Interviewer: Which residue gives this site its character?

Designer: An exposed isoleucine on a helix of the target, a response regulator receiver domain-containing protein from Enterovirga rhinocerotis. Two methionines follow it along the helix, with acidic residues alongside. All structures and binding effects here are computed, not measured.

Interviewer: The target's sequence is: MKSAGSPPGVLVVDDEAIIRMELAMDLGELGFDVHEAHDVTGALAAIEAHPGIVGGVFDVHLNGDLTGYDLVRIVREKQPFFAVIMITGSGFLPPPGFDEQVLLSPKPVDSRRIALTMSAKLGLPDVA

The starting minibinder is: QPLSAELVARIRRYLEAVASGKDDEELEIDRRYIIRAYREAVRLGRDEELLALYDAVAREVAR

The two are predicted to dock like this:
Amino acid sequence: MKSAGSPPGVLVVDDEAIIRMELAMDLGELGFDVHEAHDVTGALAAIEAHPGIVGGVFDVHLNGDLTGYDLVRIVREKQPFFAVIMITGSGFLPPPGFDEQVLLSPKPVDSRRIALTMSAKLGLPDVA
Amino acid sequence: QPLSAELVARIRRYLEAVASGKDDEELEIDRRYIIRAYREAVRLGRDEELLALYDAVAREVAR
Repeated sequence: MKSAGSPPGVLVVDDEAIIRMELAMDLGELGFDVHEAHDVTGALAAIEAHPGIVGGVFDVHLNGDLTGYDLVRIVREKQPFFAVIMITGSGFLPPPGFDEQVLLSPKPVDSRRIALTMSAKLGLPDVA
Repeated sequence: QPLSAELVARIRRYLEAVASGKDDEELEIDRRYIIRAYREAVRLGRDEELLALYDAVAREVAR
């Protein structure tokens, strides 16, 4: 336990378990309260269960009918300032009409850089 | 190139431990080994092979 106040929560959403494990490890080492999901349904359930989740690293391509872009849109309806980094396996562009500001990170992920970027977005000190 | 037999054994042990509901230091050791191997595979351009290997072992364990 890193502090008496709850650390900020971050949600990692990716169907590939190893990528989730690596991101969760690096985010956890920076002090985040890390949550994981492998699809949109699980991600929404985690956010509902844990109001402390204030940011996320979302894969663009998730199993099912909805994408990581859809997930951002849904989450930001309730949390307009939800901090998002999107990860993608290729150079996909956001869908037409997508007006959310998000950072795209290609796969294979540089999980340490992603974790430090999330820390900067949420105002936590960098860890070198 | 095929990844090591030790990595396969570590993935299997990790996944079996997760399936049993374990959450202990031995599971964390295997997790770090797998992540370290993944990072090396990325440097070698073989990360997709490692992801496929992990999935294959996961299917075996789920049987």

How do they meet?

Designer: That isoleucine, the target's I18, lies against binder residues I34, Y38, L51 and Y54. The target's M21 meets binder Y14, R31, I35 and Y54. Binder R32 and R39 reach the acidic residues. This design is our first parent, and any variant that improves on the parent replaces it.

Interviewer: What do R31→K in the binder's second helix and D47→K in its third do?

Designer: Computed binding drops sharply. R31 rests on the target's M21 and D47 grazes its P108, but the variant has no reliable placement. Either the shorter side chain or the charge reversal could be responsible.

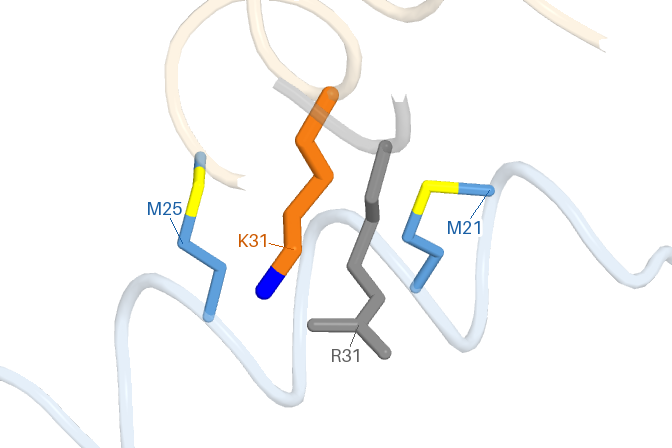
Binder R31→K near target M21 and M25, with the old side chain gray, the new one orange and target residues blue. Throughout, dashed lines are the polar contacts of just the one model drawn; some don't hold up in repeat predictions, and the text doesn't count them.

Interviewer: And Y38→W in the second helix with L51→A in the third?

Designer: Computed binding goes far down. Both original residues cover the target's I18, and Y38 also meets its E22. No dependable pose emerges. Tryptophan may crowd the site, while alanine may leave a gap.

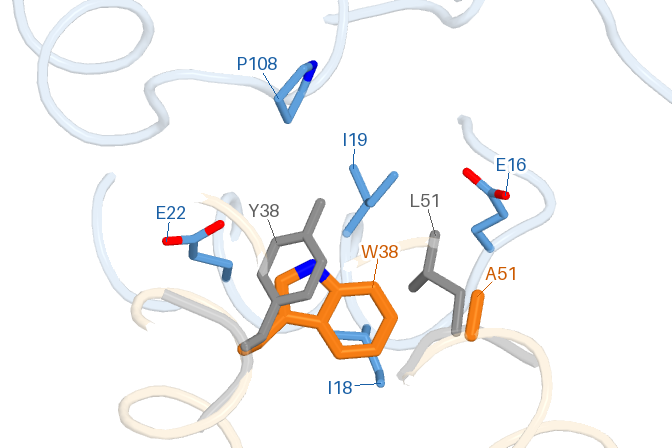
Binder Y38→W and L51→A, overlaid on the parent's pose, with target E16, I18, I19, E22 and P108.

Interviewer: Suppose R31→K is paired with D55→K, in the third helix.

Designer: Computed binding goes up, and this becomes the parent. K31 keeps the contact with the target's M21. D55 has no lasting target contact, whereas K55 forms a salt bridge with the target's E16, a plausible source of the gain. Since K31 is tolerated here, suspicion for the earlier loss shifts toward D47→K.

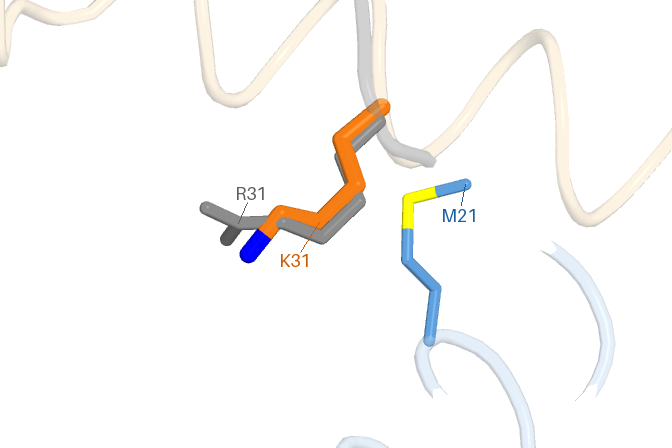
Binder R31→K beside target M21.

Interviewer: What about tyrosines in the second and third helices, R39→Y and L50→Y?

Designer: They send computed binding steeply down. R39 bridges to the target's E22 and D26, and L50 only brushes its I18. The variant's placement is uncertain, but a neutral tyrosine cannot replace those salt bridges.

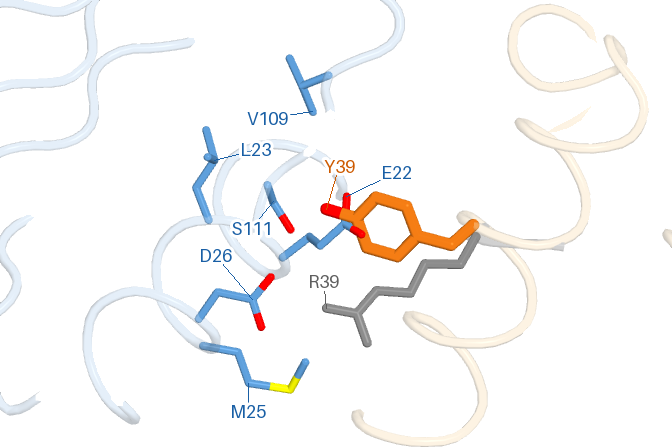
Binder R39→Y, overlaid on the parent's pose, near target E22, M25, D26 and S111.

Interviewer: How do S20→A in the first helix and E48→Q in the third fare?

Designer: Computed binding rises, and both carry forward. Neither position holds a target contact before or after, so contacts don't explain it. Alanine favors helices, and glutamine removes a negative charge from a binder facing an acidic site, but those are only possibilities.

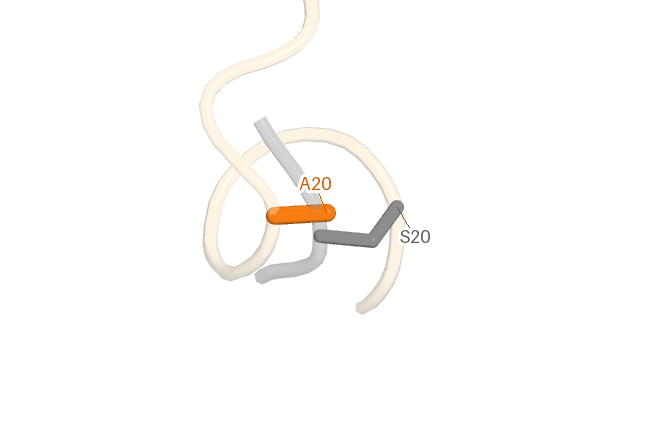
Binder S20→A, with no target residue near enough to draw.

Interviewer: Take R32→K and Y38→M, both in the second helix.

Designer: There is a large fall in computed binding, with no trustworthy pose. In the parent, R32 lies along the target's M25 and pairs with its E29, while Y38 spans its I18 and E22. Lysine keeps the charge with less reach, and methionine lacks the flat ring. Either could matter.

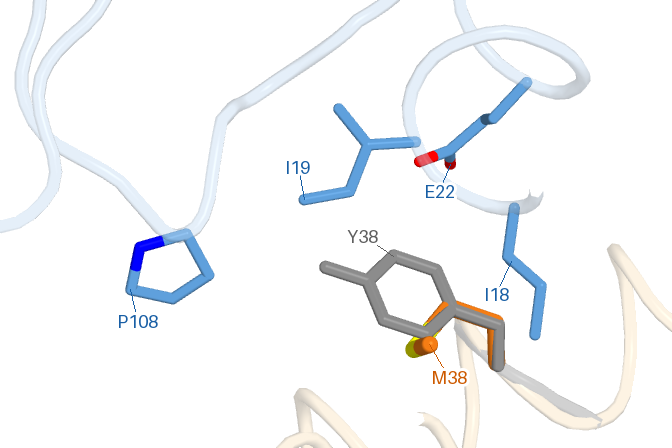
Binder Y38→M, overlaid on the parent's pose, with target I18, I19, E22 and P108.

Interviewer: And Y14→F in the first helix with L50→I in the third?

Designer: Computed binding goes up, giving a new parent. F14 meets the target's M21 as tyrosine does, I50 still only skims its I18, and binder K31 registers renewed contact with M21. Dropping a hydroxyl may suit the nonpolar methionine, though I can't separate the two mutations.

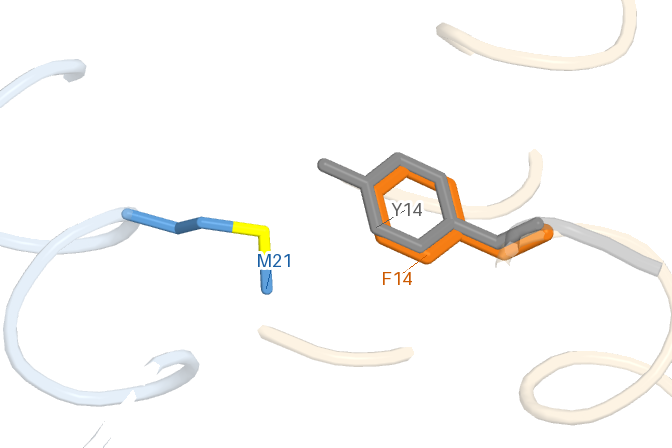
Binder Y14→F against target M21.

Interviewer: What happens with Y38→T and L51→F?

Designer: Computed binding falls a long way, and the binder sits differently. In this parent both positions cover the target's I18 and I19, with Y38 also on E22. Now T38 meets the target's I18 and M21, while F51 moves to its A17, R20, M21 and E36. Shrinking one side chain and enlarging the other apparently fails to preserve the fit.

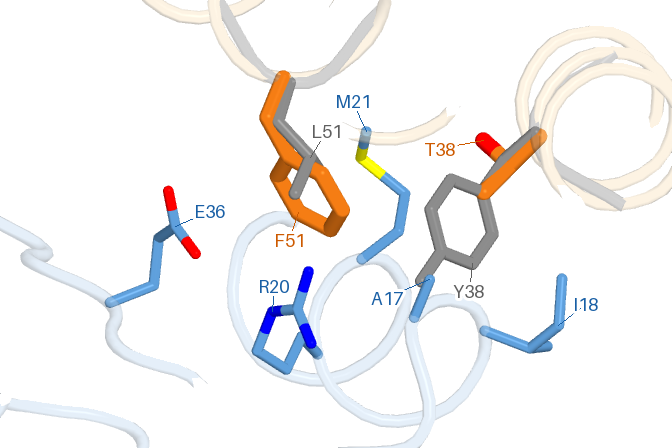
Binder L51→F and Y38→T, with the old binder overlaid on the new pose, near target A17, I18, R20, M21 and E36.

Interviewer: How about A9→R in the first helix and V57→I in the third?

Designer: Computed binding stays about level, so the parent stands. Neither position engages the target in either design, and the added positive charge brings no evident benefit.

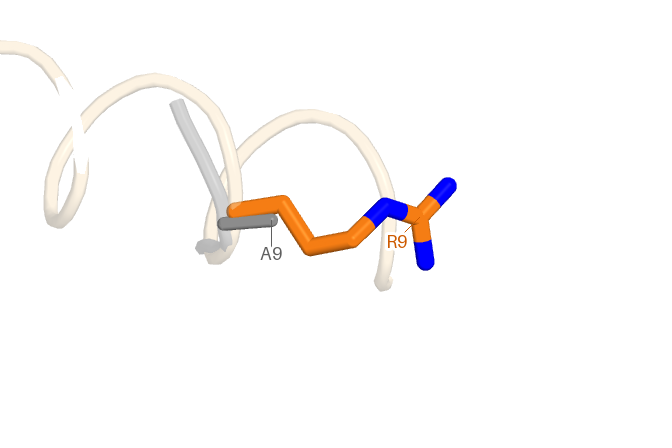
Binder A9→R, with no target residue within drawing range.

Interviewer: What follows from F14→G and R32→E?

Designer: A steep decline in computed binding, and no settled pose. Glycine removes the ring that meets the target's M21 and can loosen a helix. Glutamate puts a negative charge where arginine pairs with the target's E29, which probably repels it.

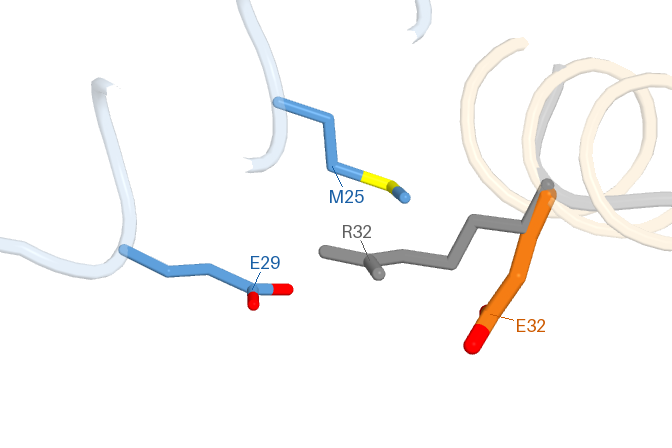
Binder R32→E, overlaid on the parent's pose, with target M25 and E29.

Interviewer: And I35→H in the second helix with Y54→F in the third?

Designer: Computed binding is much lower, and the pose shifts. I35 touches the target's M21, E22 and M25; histidine hydrogen-bonds to E22 but gives up M21. Y54 covers the target's A17, I18 and M21; phenylalanine keeps only I18. Binder F14 and L15 pick up the target's I18, but Y38 loses it, and R39 loses its bridge to E22. The new contacts seem a poor trade.

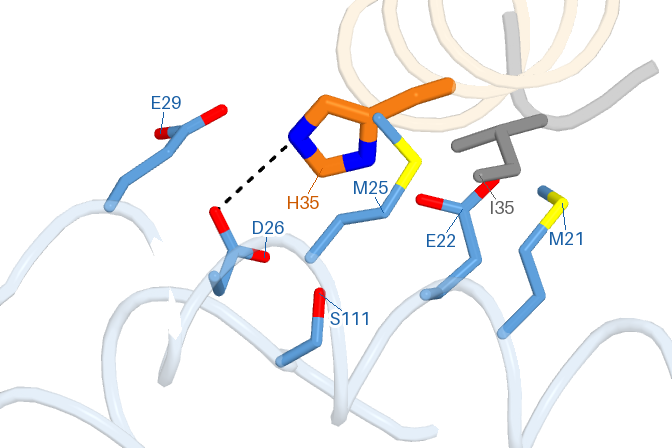
Binder I35→H among target M21, E22, M25, D26 and E29.

Interviewer: What do F14→V and Y54→N give?

Designer: Computed binding goes down. V14 hardly reaches the target's M21, and N54 keeps its I18 but loses A17 and M21. Replacing both rings with smaller groups probably leaves the methionine poorly covered.

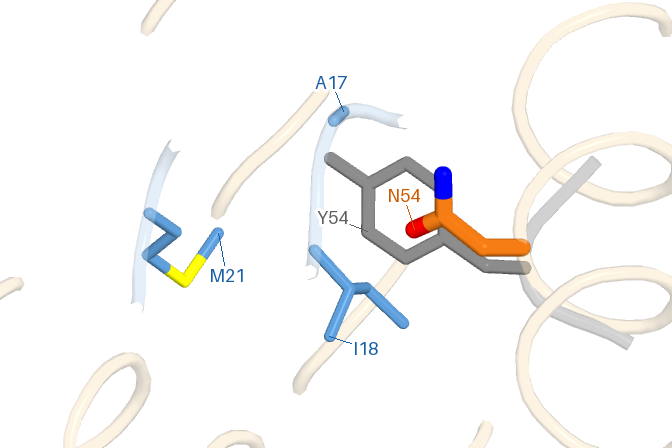
Binder Y54→N beside target A17, I18 and M21.

Interviewer: And D47→E with Y54→I?

Designer: Computed binding plunges, and the binder cannot be placed with assurance. D47 only grazes the target's P108, so I suspect position 54 more. Isoleucine is nonpolar but may lack tyrosine's span across the target's A17, I18 and M21.

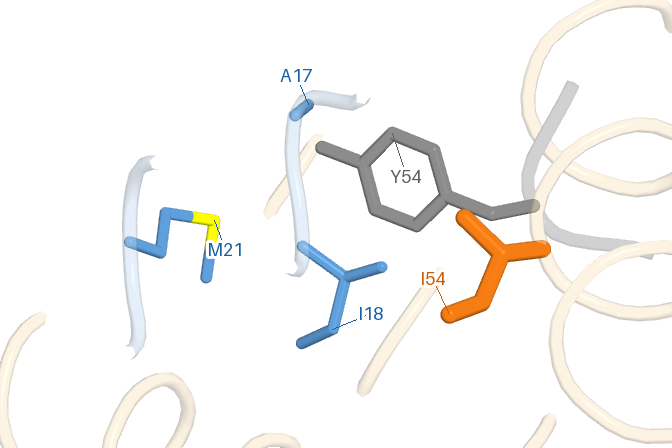
Binder Y54→I, overlaid on the parent's pose, with target A17, I18 and M21.

Interviewer: Suppose F14→Y accompanies Y38→E.

Designer: Computed binding goes down heavily, leaving no credible pose. Earlier parents carry Y14 against the target's M21 and still dock, so E38 is the likelier cause. It takes a ring off the target's I18 and I19 and brings an acid toward its E22.

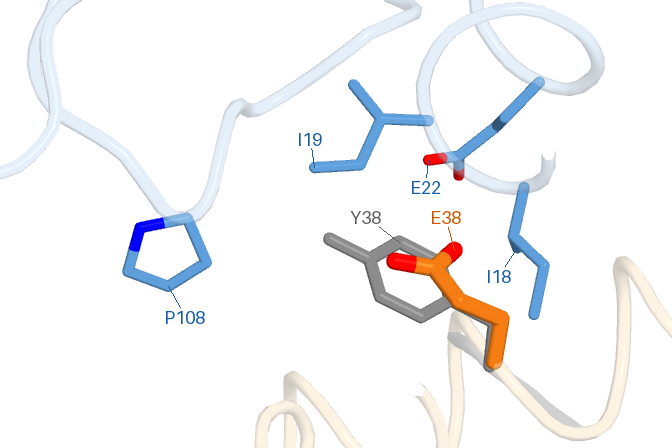
Binder Y38→E, overlaid on the parent's pose, with target I18, I19, E22 and P108.

Interviewer: What about R39→Q with D47→Y?

Designer: The pair lowers computed binding. Y47 makes fuller contact with the target's P108, but Q39 offers one hydrogen bond to its E22 in place of salt bridges to E22 and D26. The lost charge pairing may outweigh the extra packing.

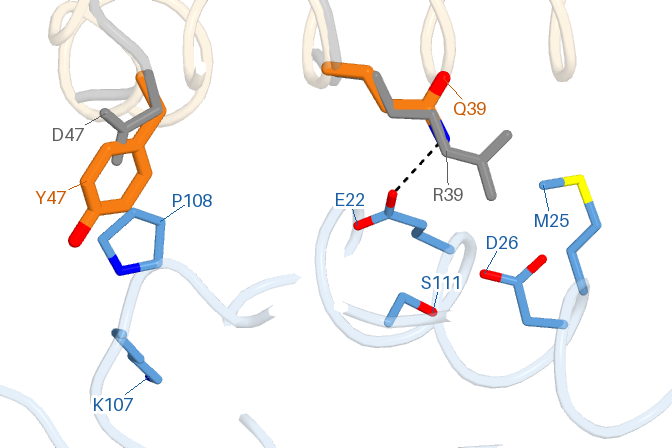
Binder R39→Q and D47→Y near target E22, D26, K107 and P108.

Interviewer: And F14→D with Y38→H?

Designer: Down goes computed binding, by a wide margin. D14 scarcely meets the target's M21. H38 keeps its I18 and hydrogen-bonds to E22, but the target's I19 loses both this residue and binder L51. Binder I34 gains the target's M21 and R39 a hydrogen bond to its S111, which apparently cannot offset the thinner nonpolar cover.

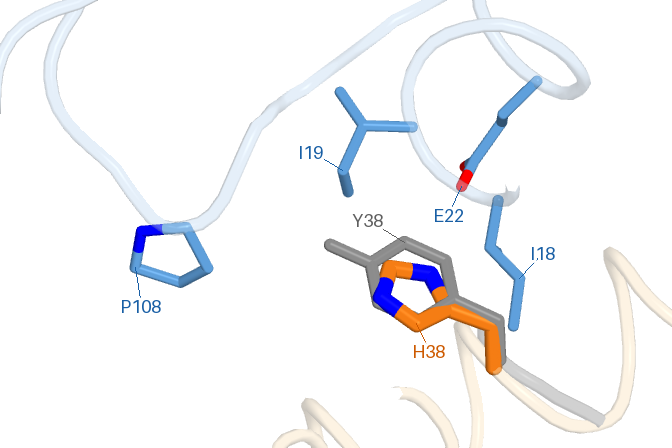
Binder Y38→H with target I18, I19, E22 and P108.

Interviewer: How do R39→H and V42→I, both in the second helix, turn out?

Designer: Computed binding sinks far below the parent's. I42 meets the target's P108 just as valine does. H39 touches and hydrogen-bonds to its E22 but forms neither salt bridge, as suits a shorter, mostly neutral residue. Binder Y38 also loses the target's E22, and Y54 its M21, so the disturbance seems to spread.

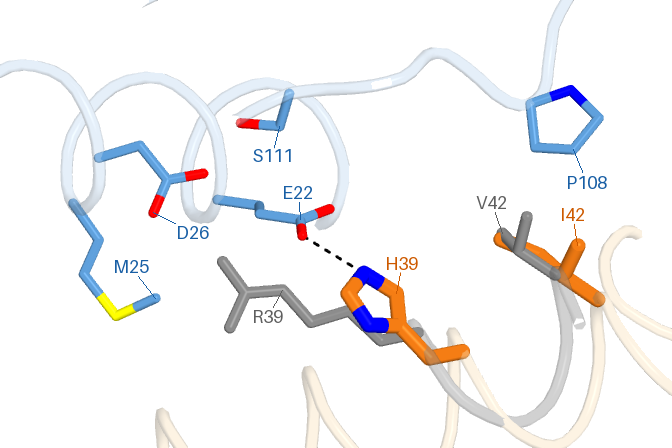
Binder R39→H and V42→I near target E22, D26, P108 and S111.

Interviewer: And Y38→K with K55→I?

Designer: Computed binding drops greatly, with no convincing pose. Lysine might complement the target's E22, but offers no ring for its I18 and I19. Isoleucine also cannot keep the bridge to its E16.

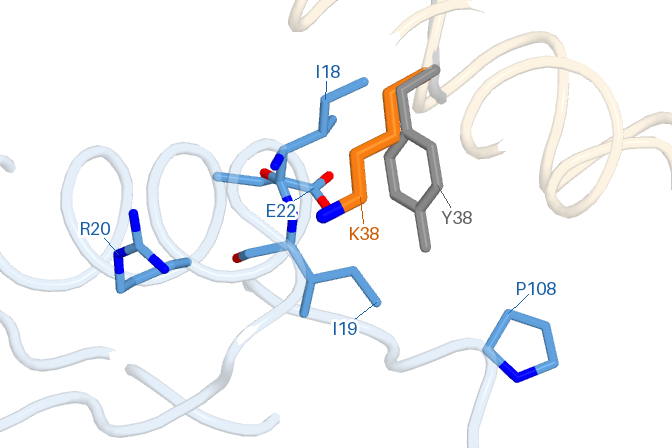
Binder Y38→K, overlaid on the parent's pose, near target I18, I19, E22 and P108.

Interviewer: Which design comes out best overall?

Designer: The parent carrying Y14→F, S20→A, R31→K, E48→Q, L50→I and D55→K. Its computed binding is far above the start's, and its interface is predicted with confidence.

Its sequence is: QPLSAELVARIRRFLEAVAAGKDDEELEIDKRYIIRAYREAVRLGRDQEILALYKAVAREVAR

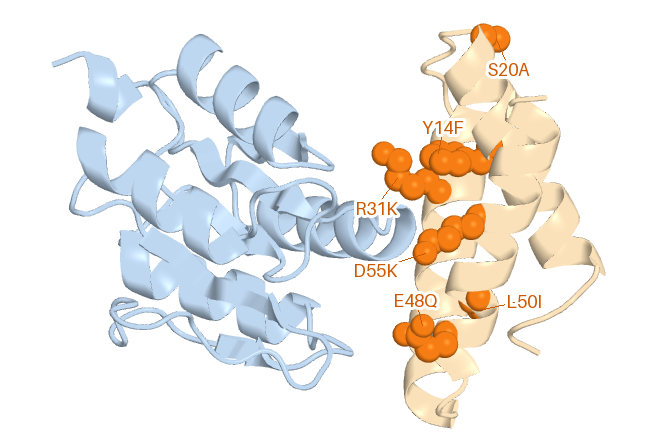
The final complex, with the target pale blue, the binder pale orange and side chains that differ from the start as orange spheres.

Interviewer: So what does this target want from a binder?

Designer: The predictions favor close nonpolar cover over the target's A17, I18, I19 and M21, supplied by the binder's rings F14, Y38 and Y54 and aliphatic I34, I35 and L51. Binder K31 adds contact with M21, and V42 meets the target's P108. Around that patch they favor long, positive side chains: binder R32 for the target's E29, R39 for its E22 and D26, and K55 for its E16.

They disfavor small or charged replacements for the rings, acids facing the target's acids, and trading R39's salt bridges for a hydrogen bond. Every variant that replaces Y38, R39 or Y54 lowers computed binding. Each also carries a second mutation, so that pattern is firmer than the verdict on any one substitution.